Minibinder design against a Kingella ArsR/SmtB family transcription factor

The target is an ArsR/SmtB family transcription factor from Kingella.

Target sequence: MNAPAAESRPFPPAAAPQDDSEHAAGLLKILSHPERLQLSRLLRESERSLDEMTALTGLSVGTVSKHLSRMRRFGMVDFVRYHSVLLYRLTSEPARRVLDALYPPPAAQTPSGSLKAKSAARIVRNKSRKT

Starting binder sequence: SKAKKLIKKLVKLFEEAKKYSGDEKRAAILKNFFVRFLKEAEKSKSKEEKLFYAKRARDRFKTVLGKNENSKLYKKFKKAFKKFKKAIQ

Computed backbone of the complex, before any changes:
């Protein structure tokens, strides 16, 4: 049961080759809600469980879960499941850039976006793509 | 054990790091998860689980430090954390 976060078919962040103004507008619409913006900021800092996010925001579990579901359906967040631990993570580089513009991070906390692109090419060691 | 001793040292370092947080409530919550992840890493049986939890603990320490005032304290943390990772293997 705990193997499959990656098996939710790693939809490529790059699956948005139809990424145009509609996708960008949708992203901004997701981020325009104050509570979703708050959650996005937490997820930019680190992967977090539902429990940690509810504690840090003071929002109910139901509210946080509903927001995460909407963000996940858009492709902004995903989660990693390892045994019984489920940790949400921010997967959208455009969302990170919007957050960085609104809330500049400390210099030492810069996300490893370039390694992500390289790791995505390396994670294409899903072999099937390389051949 | 050596790992439990190092957890206490790491928690003390976290307490020092809280001085750089602008939000005492947030720092306390982060500490709780930091401690939980360290204990899970120590208790876990597989190498993969140990590394998974240890990384999550380190991320909370980095989060509470926030700004780059952390170079000295982060160096102390990195030394103790390296010993902790060895001790739990």
């Amino acid at each position: 049961m705990n193997a499959p976060a990656a098996e939710s078919r790693p939809f490529p962040p790059a699956a948005a080759p139809q990424d145009d103004s509609e996708h960008a507008a949708g992203l901004l619409k997701i981020l325009s809600h104050p509570e979703r913006l708050q959650l996005s900021r937490l997820l930019r800092e680190s992967e977090r469980s539902l429990d940690e996010m509810t504690a840090l925001t003071g929002l109910s579990v139901g509210t946080v879960s509903k927001h995460l579901s909407r963000m996940r359906r858009f492709g902004m967040v995903d989660f990693v499941r390892y045994h019984s631990v489920l940790l949400y993570r921010l997967t959208s580089e455009p969302a990170r850039r919007v957050l960085d513009a609104l809330y500049p991070p400390p210099a030492a906390q810069t996300p490893s976006g370039s390694l992500k692109a390289k790791s995505a090419a390396r994670i294409v060691r899903n072999k099937s793509r390389k051949t | 054990s050596k790992a439990k001793k190092l957890i206490k040292k790491l928690v003390k370092l976290f307490e020092e790091a809280k001085k750089y947080s602008g939000d005492e409530k947030r720092a306390a919550i982060l500490k709780n998860f930091f401690v939980r992840f360290l204990k899970e890493a120590e208790k876990s049986k597989s190498k993969e689980e140990k590394l998974f939890y240890a990384k999550r603990a380190r991320d909370r320490f980095k989060t509470v430090l926030g700004k780059n005032e952390n170079s000295k304290l982060y160096k102390k943390f990195k030394k103790a954390f390296k010993k902790f990772k060895k001790a739990i293997q």

All structures and binding effects here come from computed models of the complex, not from measurement.

For the R56Q variant, the interface is predicted to be far stronger than in the starting design. Arg56, in the binder's helix 3, forms a salt bridge with Glu47 in a target loop, whereas Gln56 hydrogen-bonds to Glu47 and lies against it. The binder shifts: its Ile29 moves from target Ala55 to Glu52, Phe33 reaches Ser49, and Phe37 reaches Leu87. The shorter, neutral side chain may let the helices settle more snugly. This candidate becomes the reference, the design on which further changes are made.

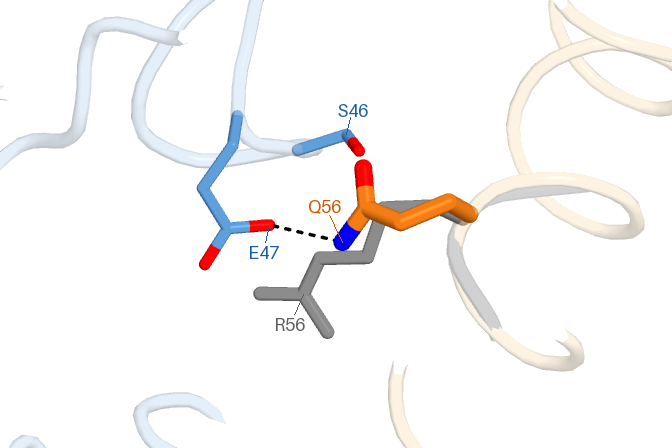
R56Q by target Ser46 and Glu47, with the old binder laid onto the new pose (old side chain gray, new orange, target residues blue). Only one of the repeated predictions is pictured each time, with dashes for its possible hydrogen bonds; some don't hold up in repeat predictions, and the text doesn't count them.

Should E48N, F52Y and T63Y be adopted together in helix 3, the target is expected to be held much more weakly. Position 48 has no steady contact either way. Tyr52 gains a hydrogen bond to target Glu47, but the binder's Lys55 loses its salt bridge there. Tyr63 rests against target Glu45, Arg48 and Leu56, without Thr63's hydrogen bond to Arg48. The pose shifts, no single change can be blamed, and the reference stays.

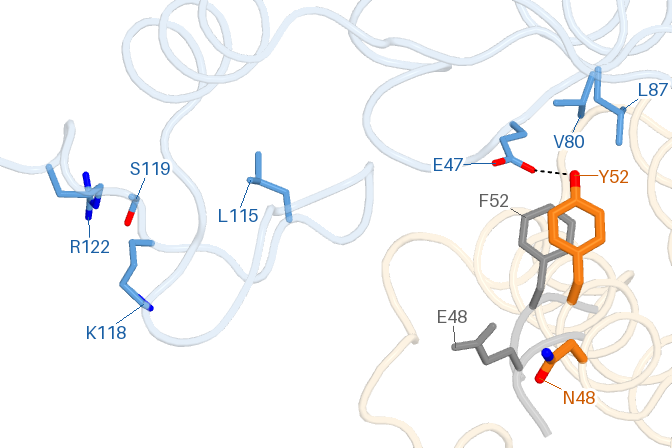
F52Y and E48N, with target residues including Glu47, Val80 and Leu87.

The model says that I29L, F37L and K55L together greatly weaken the interface. In the reference, Ile29 and Phe37 of helix 2 touch target Glu52 and Tyr82/Leu87 respectively, while Lys55 pairs with Glu47. The candidate cannot be placed reliably, so its contacts are unknown. Losing an aromatic ring and a charge pair at once is a plausible cause. None is kept.

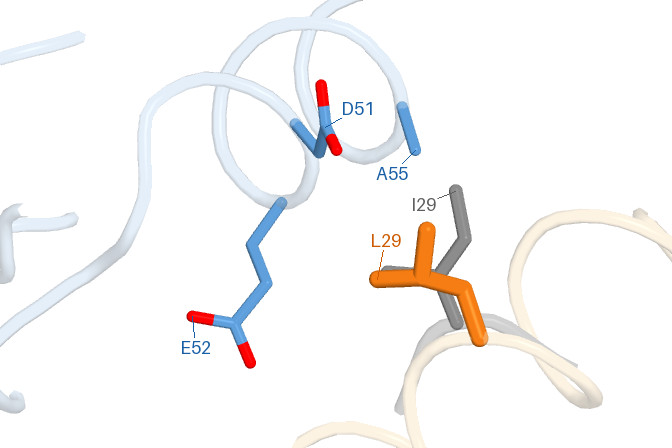
I29L laid onto the reference pose, by target Asp51, Glu52 and Ala55.

E49Q is likely, relative to the reference, to be detrimental to binding, and is dropped. It removes a negative charge from helix 3 and the pose shifts, but neither side chain touches the target steadily, so the contacts do not explain the result.

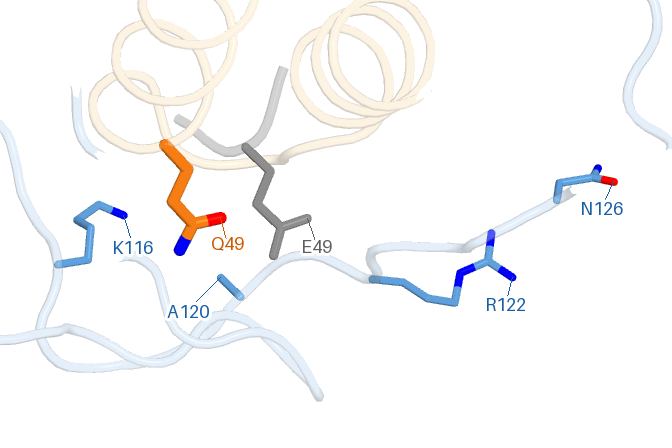
E49Q, with target Lys116, Ala120, Arg122 and Asn126.

R60Y is evaluated for its effect on binding, and the predicted call is strongly unfavorable. Arg60, in helix 3, hydrogen-bonds to target Ser46 and the Glu47 backbone and forms a salt bridge with Glu52, despite the positive Arg48 nearby. With tyrosine, no dependable pose emerges. A rigid, uncharged ring probably cannot replace this network, and Arg60 stays.

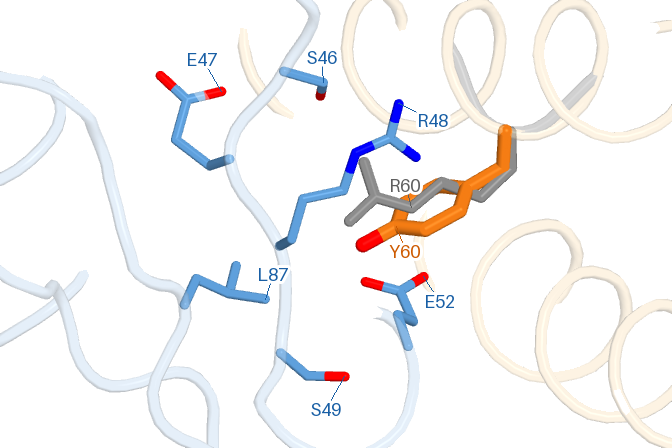
R60Y laid onto the reference pose, by target Ser46 to Ser49, Glu52 and Leu87.

The I29F variant, set against the reference, is a weaker predicted binder. Ile29 touches Glu52 on a target helix, and Phe29 extends to Asp51 as well. More contact does not help here, perhaps because a bulky ring fits poorly against these acidic residues. The change is discarded.

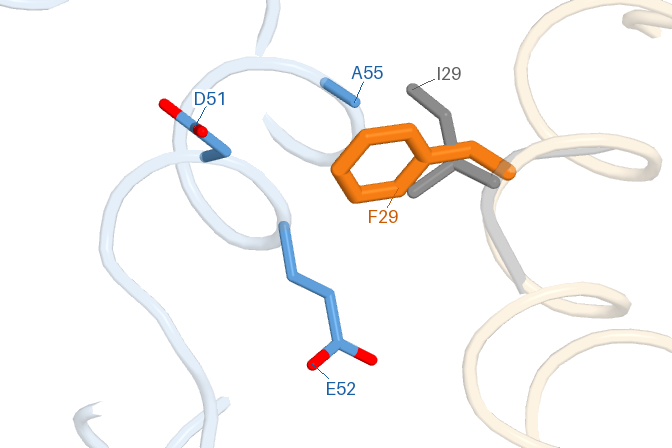
I29F by target Asp51, Glu52 and Ala55, with the old binder laid onto the new pose.

For the variant combining E40S, Y53W and R60N, the modelled interface is far weaker. Ser40, in helix 2, loses Glu40's contact with target Tyr82 and its hydrogen bond to His83. Trp53 only grazes Tyr82 and Leu87, where Tyr53 sat against Tyr82. Asn60 hydrogen-bonds to target Arg48 and Glu52 but cannot form a salt bridge. The pose shifts, any of these losses could matter, and the reference stands.

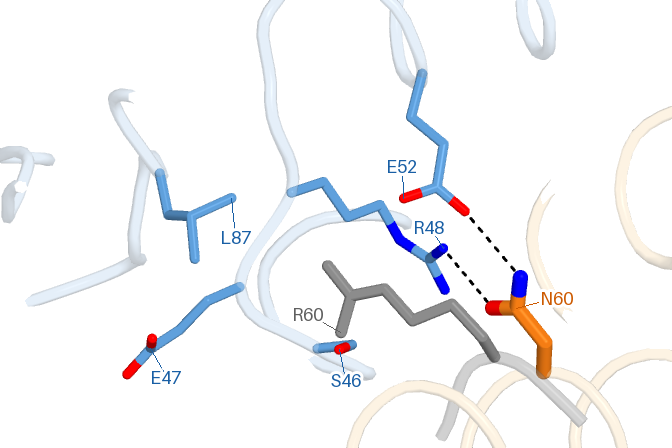
R60N, with target Ser46, Glu47, Arg48, Glu52 and Leu87.

Should F37P be adopted, the predicted hold on the target is much weaker. Phe37 lies against target Tyr82 and Leu87, both in strands. Pro37 has no steady contact, and the binder takes a different pose. Proline removes the ring and probably also distorts helix 2, since it lacks a backbone NH. Phe37 is retained.

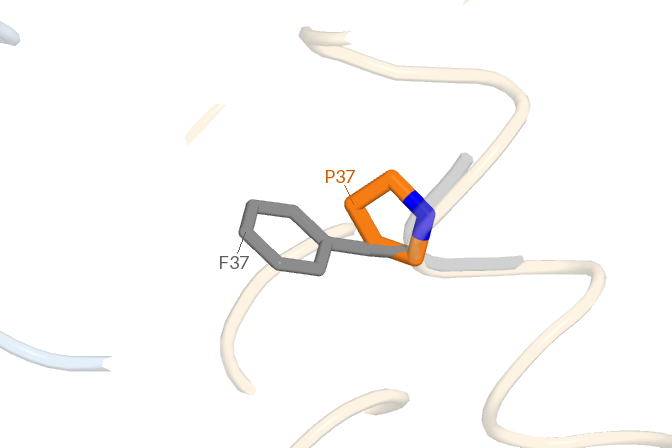
F37P, with the old binder laid onto the new pose and no target residue close enough to draw.

The model says R36K weakens the interface. Arg36, in helix 2, leans on target Tyr82, while Lys36 keeps the charge but finds no steady partner. The binder shifts, gaining contacts with target Ala55 and Pro106 but losing those from Ile29 to Glu52, Phe33 to Ser49 and Glu40 to His83. Arginine's flat end group may help steady this particular pose, and Arg36 stays.

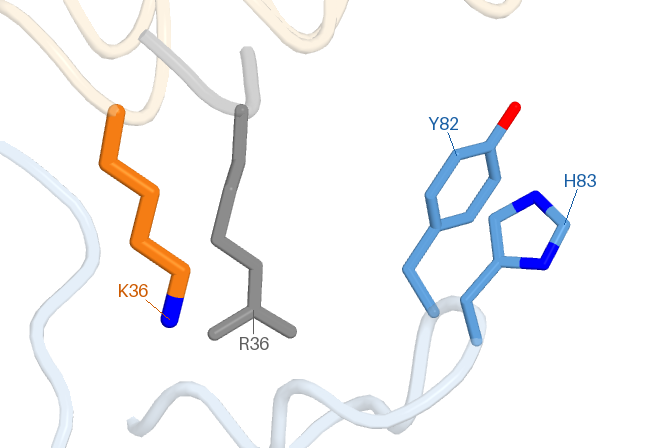
R36K, with target Tyr82 and His83.

E40F is likely, relative to the reference, to benefit binding. Glu40 touches target Tyr82 and hydrogen-bonds to His83; Phe40 instead sits against His83 and Val85, and the binder's Arg36 gains a hydrogen bond to Ser84. Covering this partly nonpolar patch with a ring seems worth more than the lost polar bond. The candidate becomes the reference.

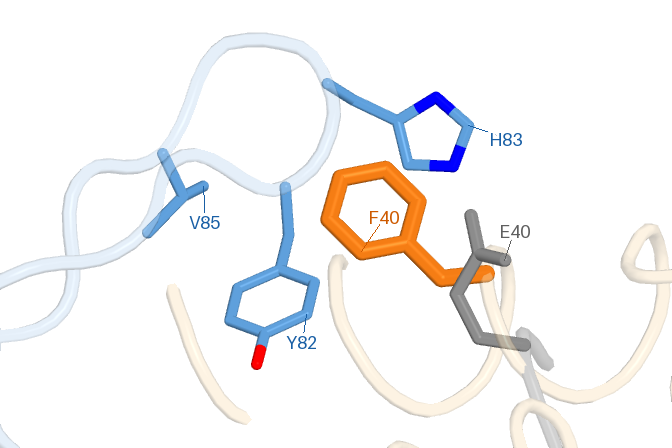
E40F, with target Tyr82, His83 and Val85.

I29V, F52Y and Y53L are evaluated together, and the predicted call is favorable. Val29 keeps isoleucine's contacts with target Asp51, Glu52 and Ala55, and Leu53 keeps tyrosine's with Tyr82. Tyr52 stays on Leu87 but exchanges Tyr82 for a hydrogen bond to Glu47. As the pose shifts, binder Glu49 reaches Tyr82 and Asp59 escapes the like charge of Glu47, although the Lys55 salt bridge and Arg60's bond to Ser46 are lost. F52Y also appeared in a much weaker candidate, so credit belongs to the set. All three enter the reference.

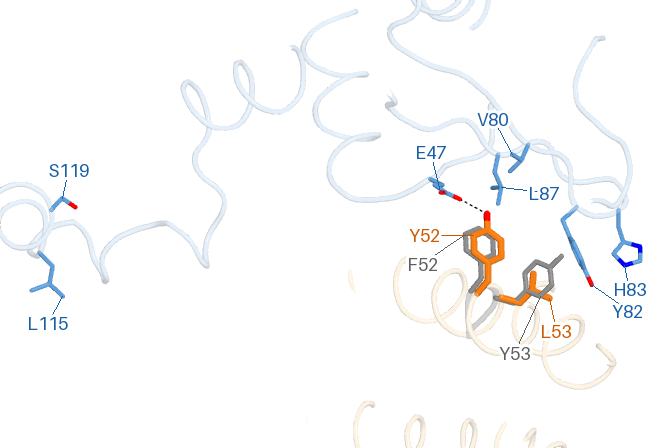
F52Y and Y53L, with target residues including Glu47, Val80, Tyr82, His83 and Leu87.

The F33E variant, set against the reference, is a much weaker predicted binder. Phe33, in helix 2, covers target Ser49, Asp51, Glu52 and Val85. Glu33 hydrogen-bonds to Ser49 but puts a negative charge beside Glu52. The pose shifts, and binder Arg36 and Asp59 lose their bonds to Ser84 and Ser46. Repulsion and lost nonpolar cover probably both contribute, and Phe33 stays.

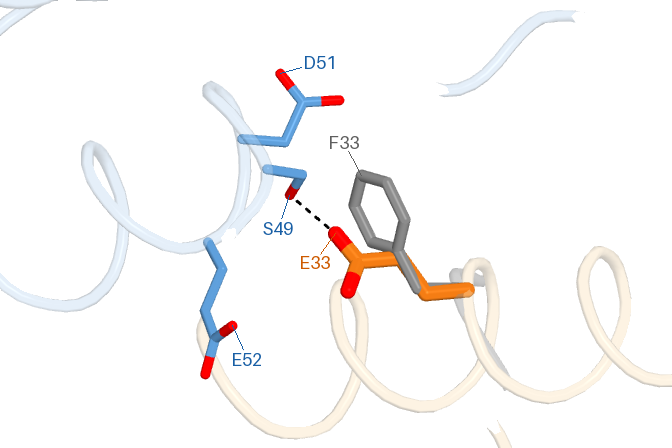
F33E by target Ser49, Asp51 and Glu52, with the old binder laid onto the new pose.

For the F37Y variant, the interface is predicted to be weaker. Phe37 now touches target Val85 and Leu87, and Tyr37 keeps only Leu87. The added hydroxyl may be unwelcome on this hydrophobic surface. The binder slides, so Arg26 leaves target Leu56, Val29 leaves Glu52 and Phe33 leaves Ser49. New salt bridges from Arg26 to target Glu45 and Arg36 to Asp51 apparently do not compensate. The reference is unchanged.

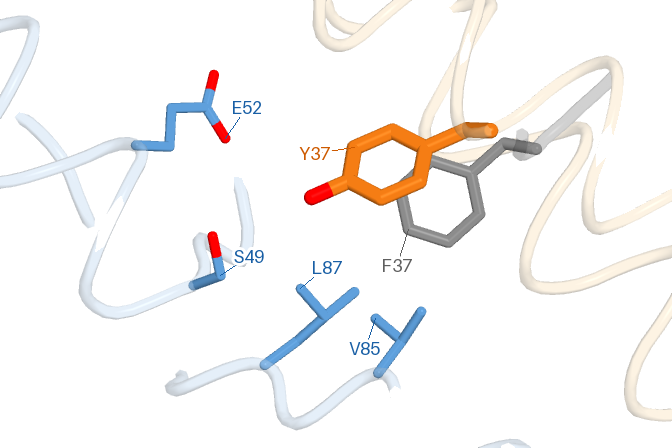
F37Y, with target Ser49, Glu52, Val85 and Leu87.

Should R36K be adopted in the current reference, the target is expected to be held about as tightly. Arg36 hydrogen-bonds to target Ser84, while Lys36 merely brushes Ser84 and Val85. The pose holds this time, suggesting that arginine's value depends on its neighbors. The change is not kept.

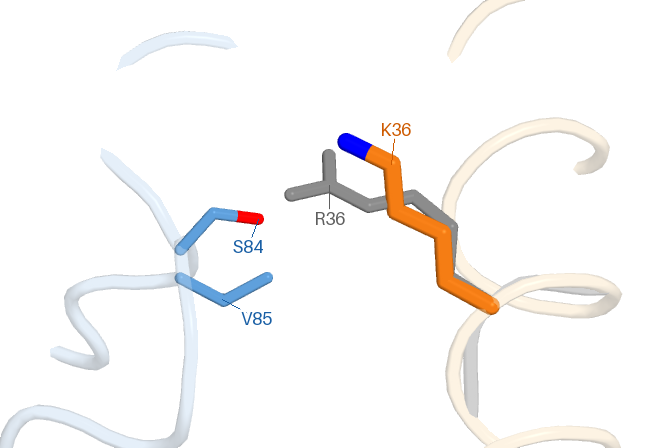
R36K by target Ser84 and Val85, with the old binder laid onto the new pose.

The model says F33M, E48K and K72P together leave the interface about as strong. Met33 keeps phenylalanine's contacts with target Glu52 and Val85, though not Ser49 or Asp51. Binder positions 48 and 72, the latter in helix 4, have no steady contact before or after. A flexible nonpolar side chain seems adequate at 33, at least in this combination. The reference stays.

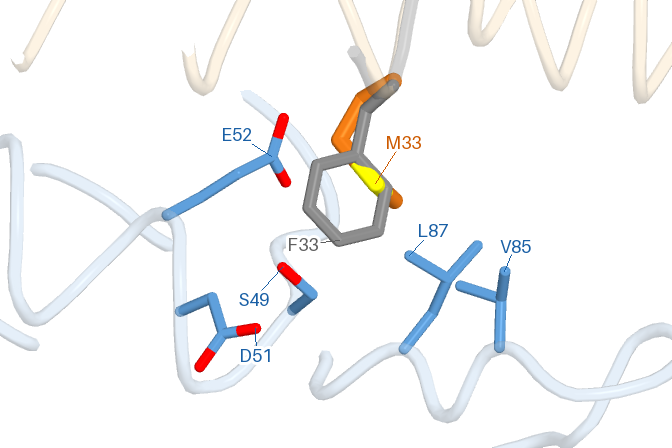
F33M, with target Ser49, Asp51, Glu52, Val85 and Leu87.

F81L is likely, relative to the reference, to be neutral for binding. Neither side chain at this helix 4 position touches the target steadily, and a new contact between binder Leu30 and target Glu52 makes no evident difference. Phe81 is retained.

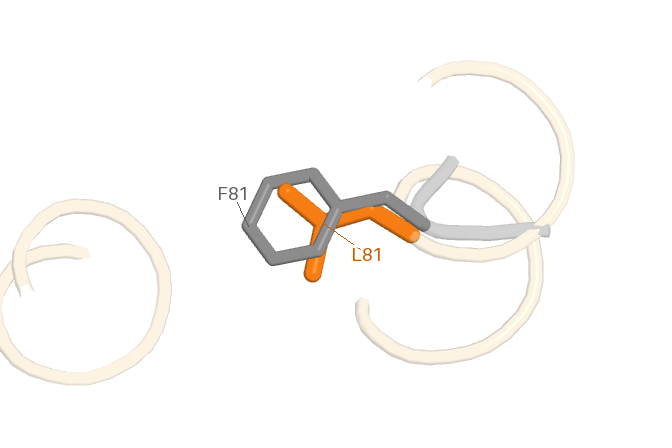
F81L, with the old binder laid onto the new pose and no target residue close enough to draw.

F40M is evaluated, and the predicted call is unfavorable. Phe40 now rests on target Tyr82 and His83, whereas Met40 reaches only Val85. The binder slides much as it does with F37Y, with the same gains and losses at Arg26, Val29, Phe33 and Arg36. This patch appears to prefer a ring to a flexible chain, and Phe40 stays.

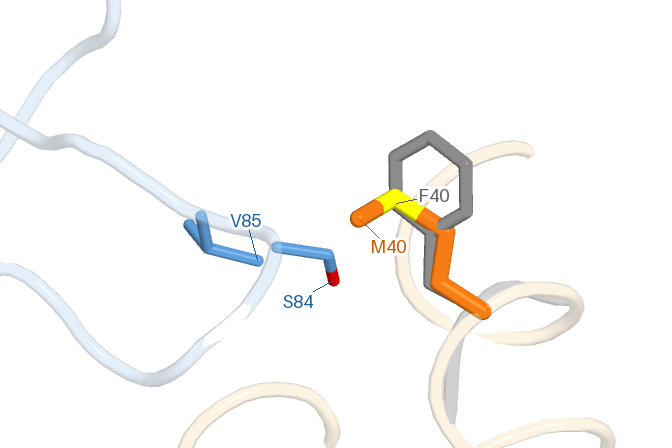
F40M by target Ser84 and Val85, with the old binder laid onto the new pose.

The best design overall carries I29V, E40F, F52Y, Y53L and R56Q. Its interface is modelled with confidence and is predicted to be far stronger than the starting one.

Final binder sequence: SKAKKLIKKLVKLFEEAKKYSGDEKRAAVLKNFFVRFLKFAEKSKSKEEKLYLAKQARDRFKTVLGKNENSKLYKKFKKAFKKFKKAIQ

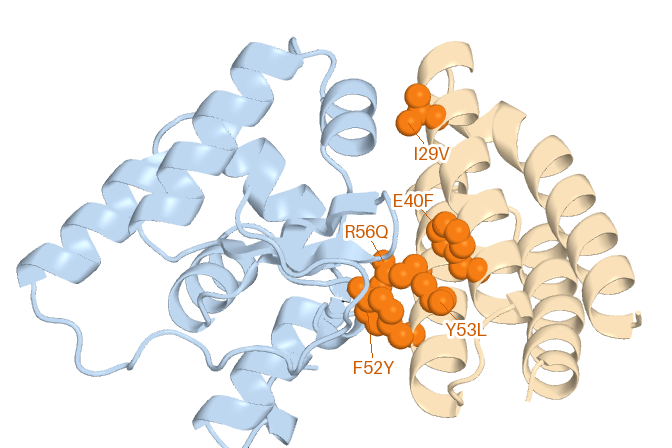
The final complex, with the target pale blue, the binder pale orange and the changed side chains as orange spheres.

The predictions favor a binder that covers target Tyr82, His83, Val85 and Leu87 with hydrophobic side chains, especially phenylalanine at binder positions 37 and 40, joined by Leu53. Position 33, over target Glu52 and Val85, favors a large nonpolar residue, and position 29 a compact one such as valine or isoleucine.

Along the target's Ser46 to Arg48 loop, the predictions favor hydrogen bonds. Glutamine at binder position 56 does better than arginine despite giving up a salt bridge, and Tyr52, Asp59 and Thr63 add further bonds. Arg60 appears central, tying the target's Glu47 backbone to Glu52.

The models argue against a negative charge at binder position 33, a bulky ring at 29, proline or tyrosine at 37, methionine at 40, glutamine at 49, and replacing Arg60. New salt bridges are no sure gain when helix 2 slides out of place to make them.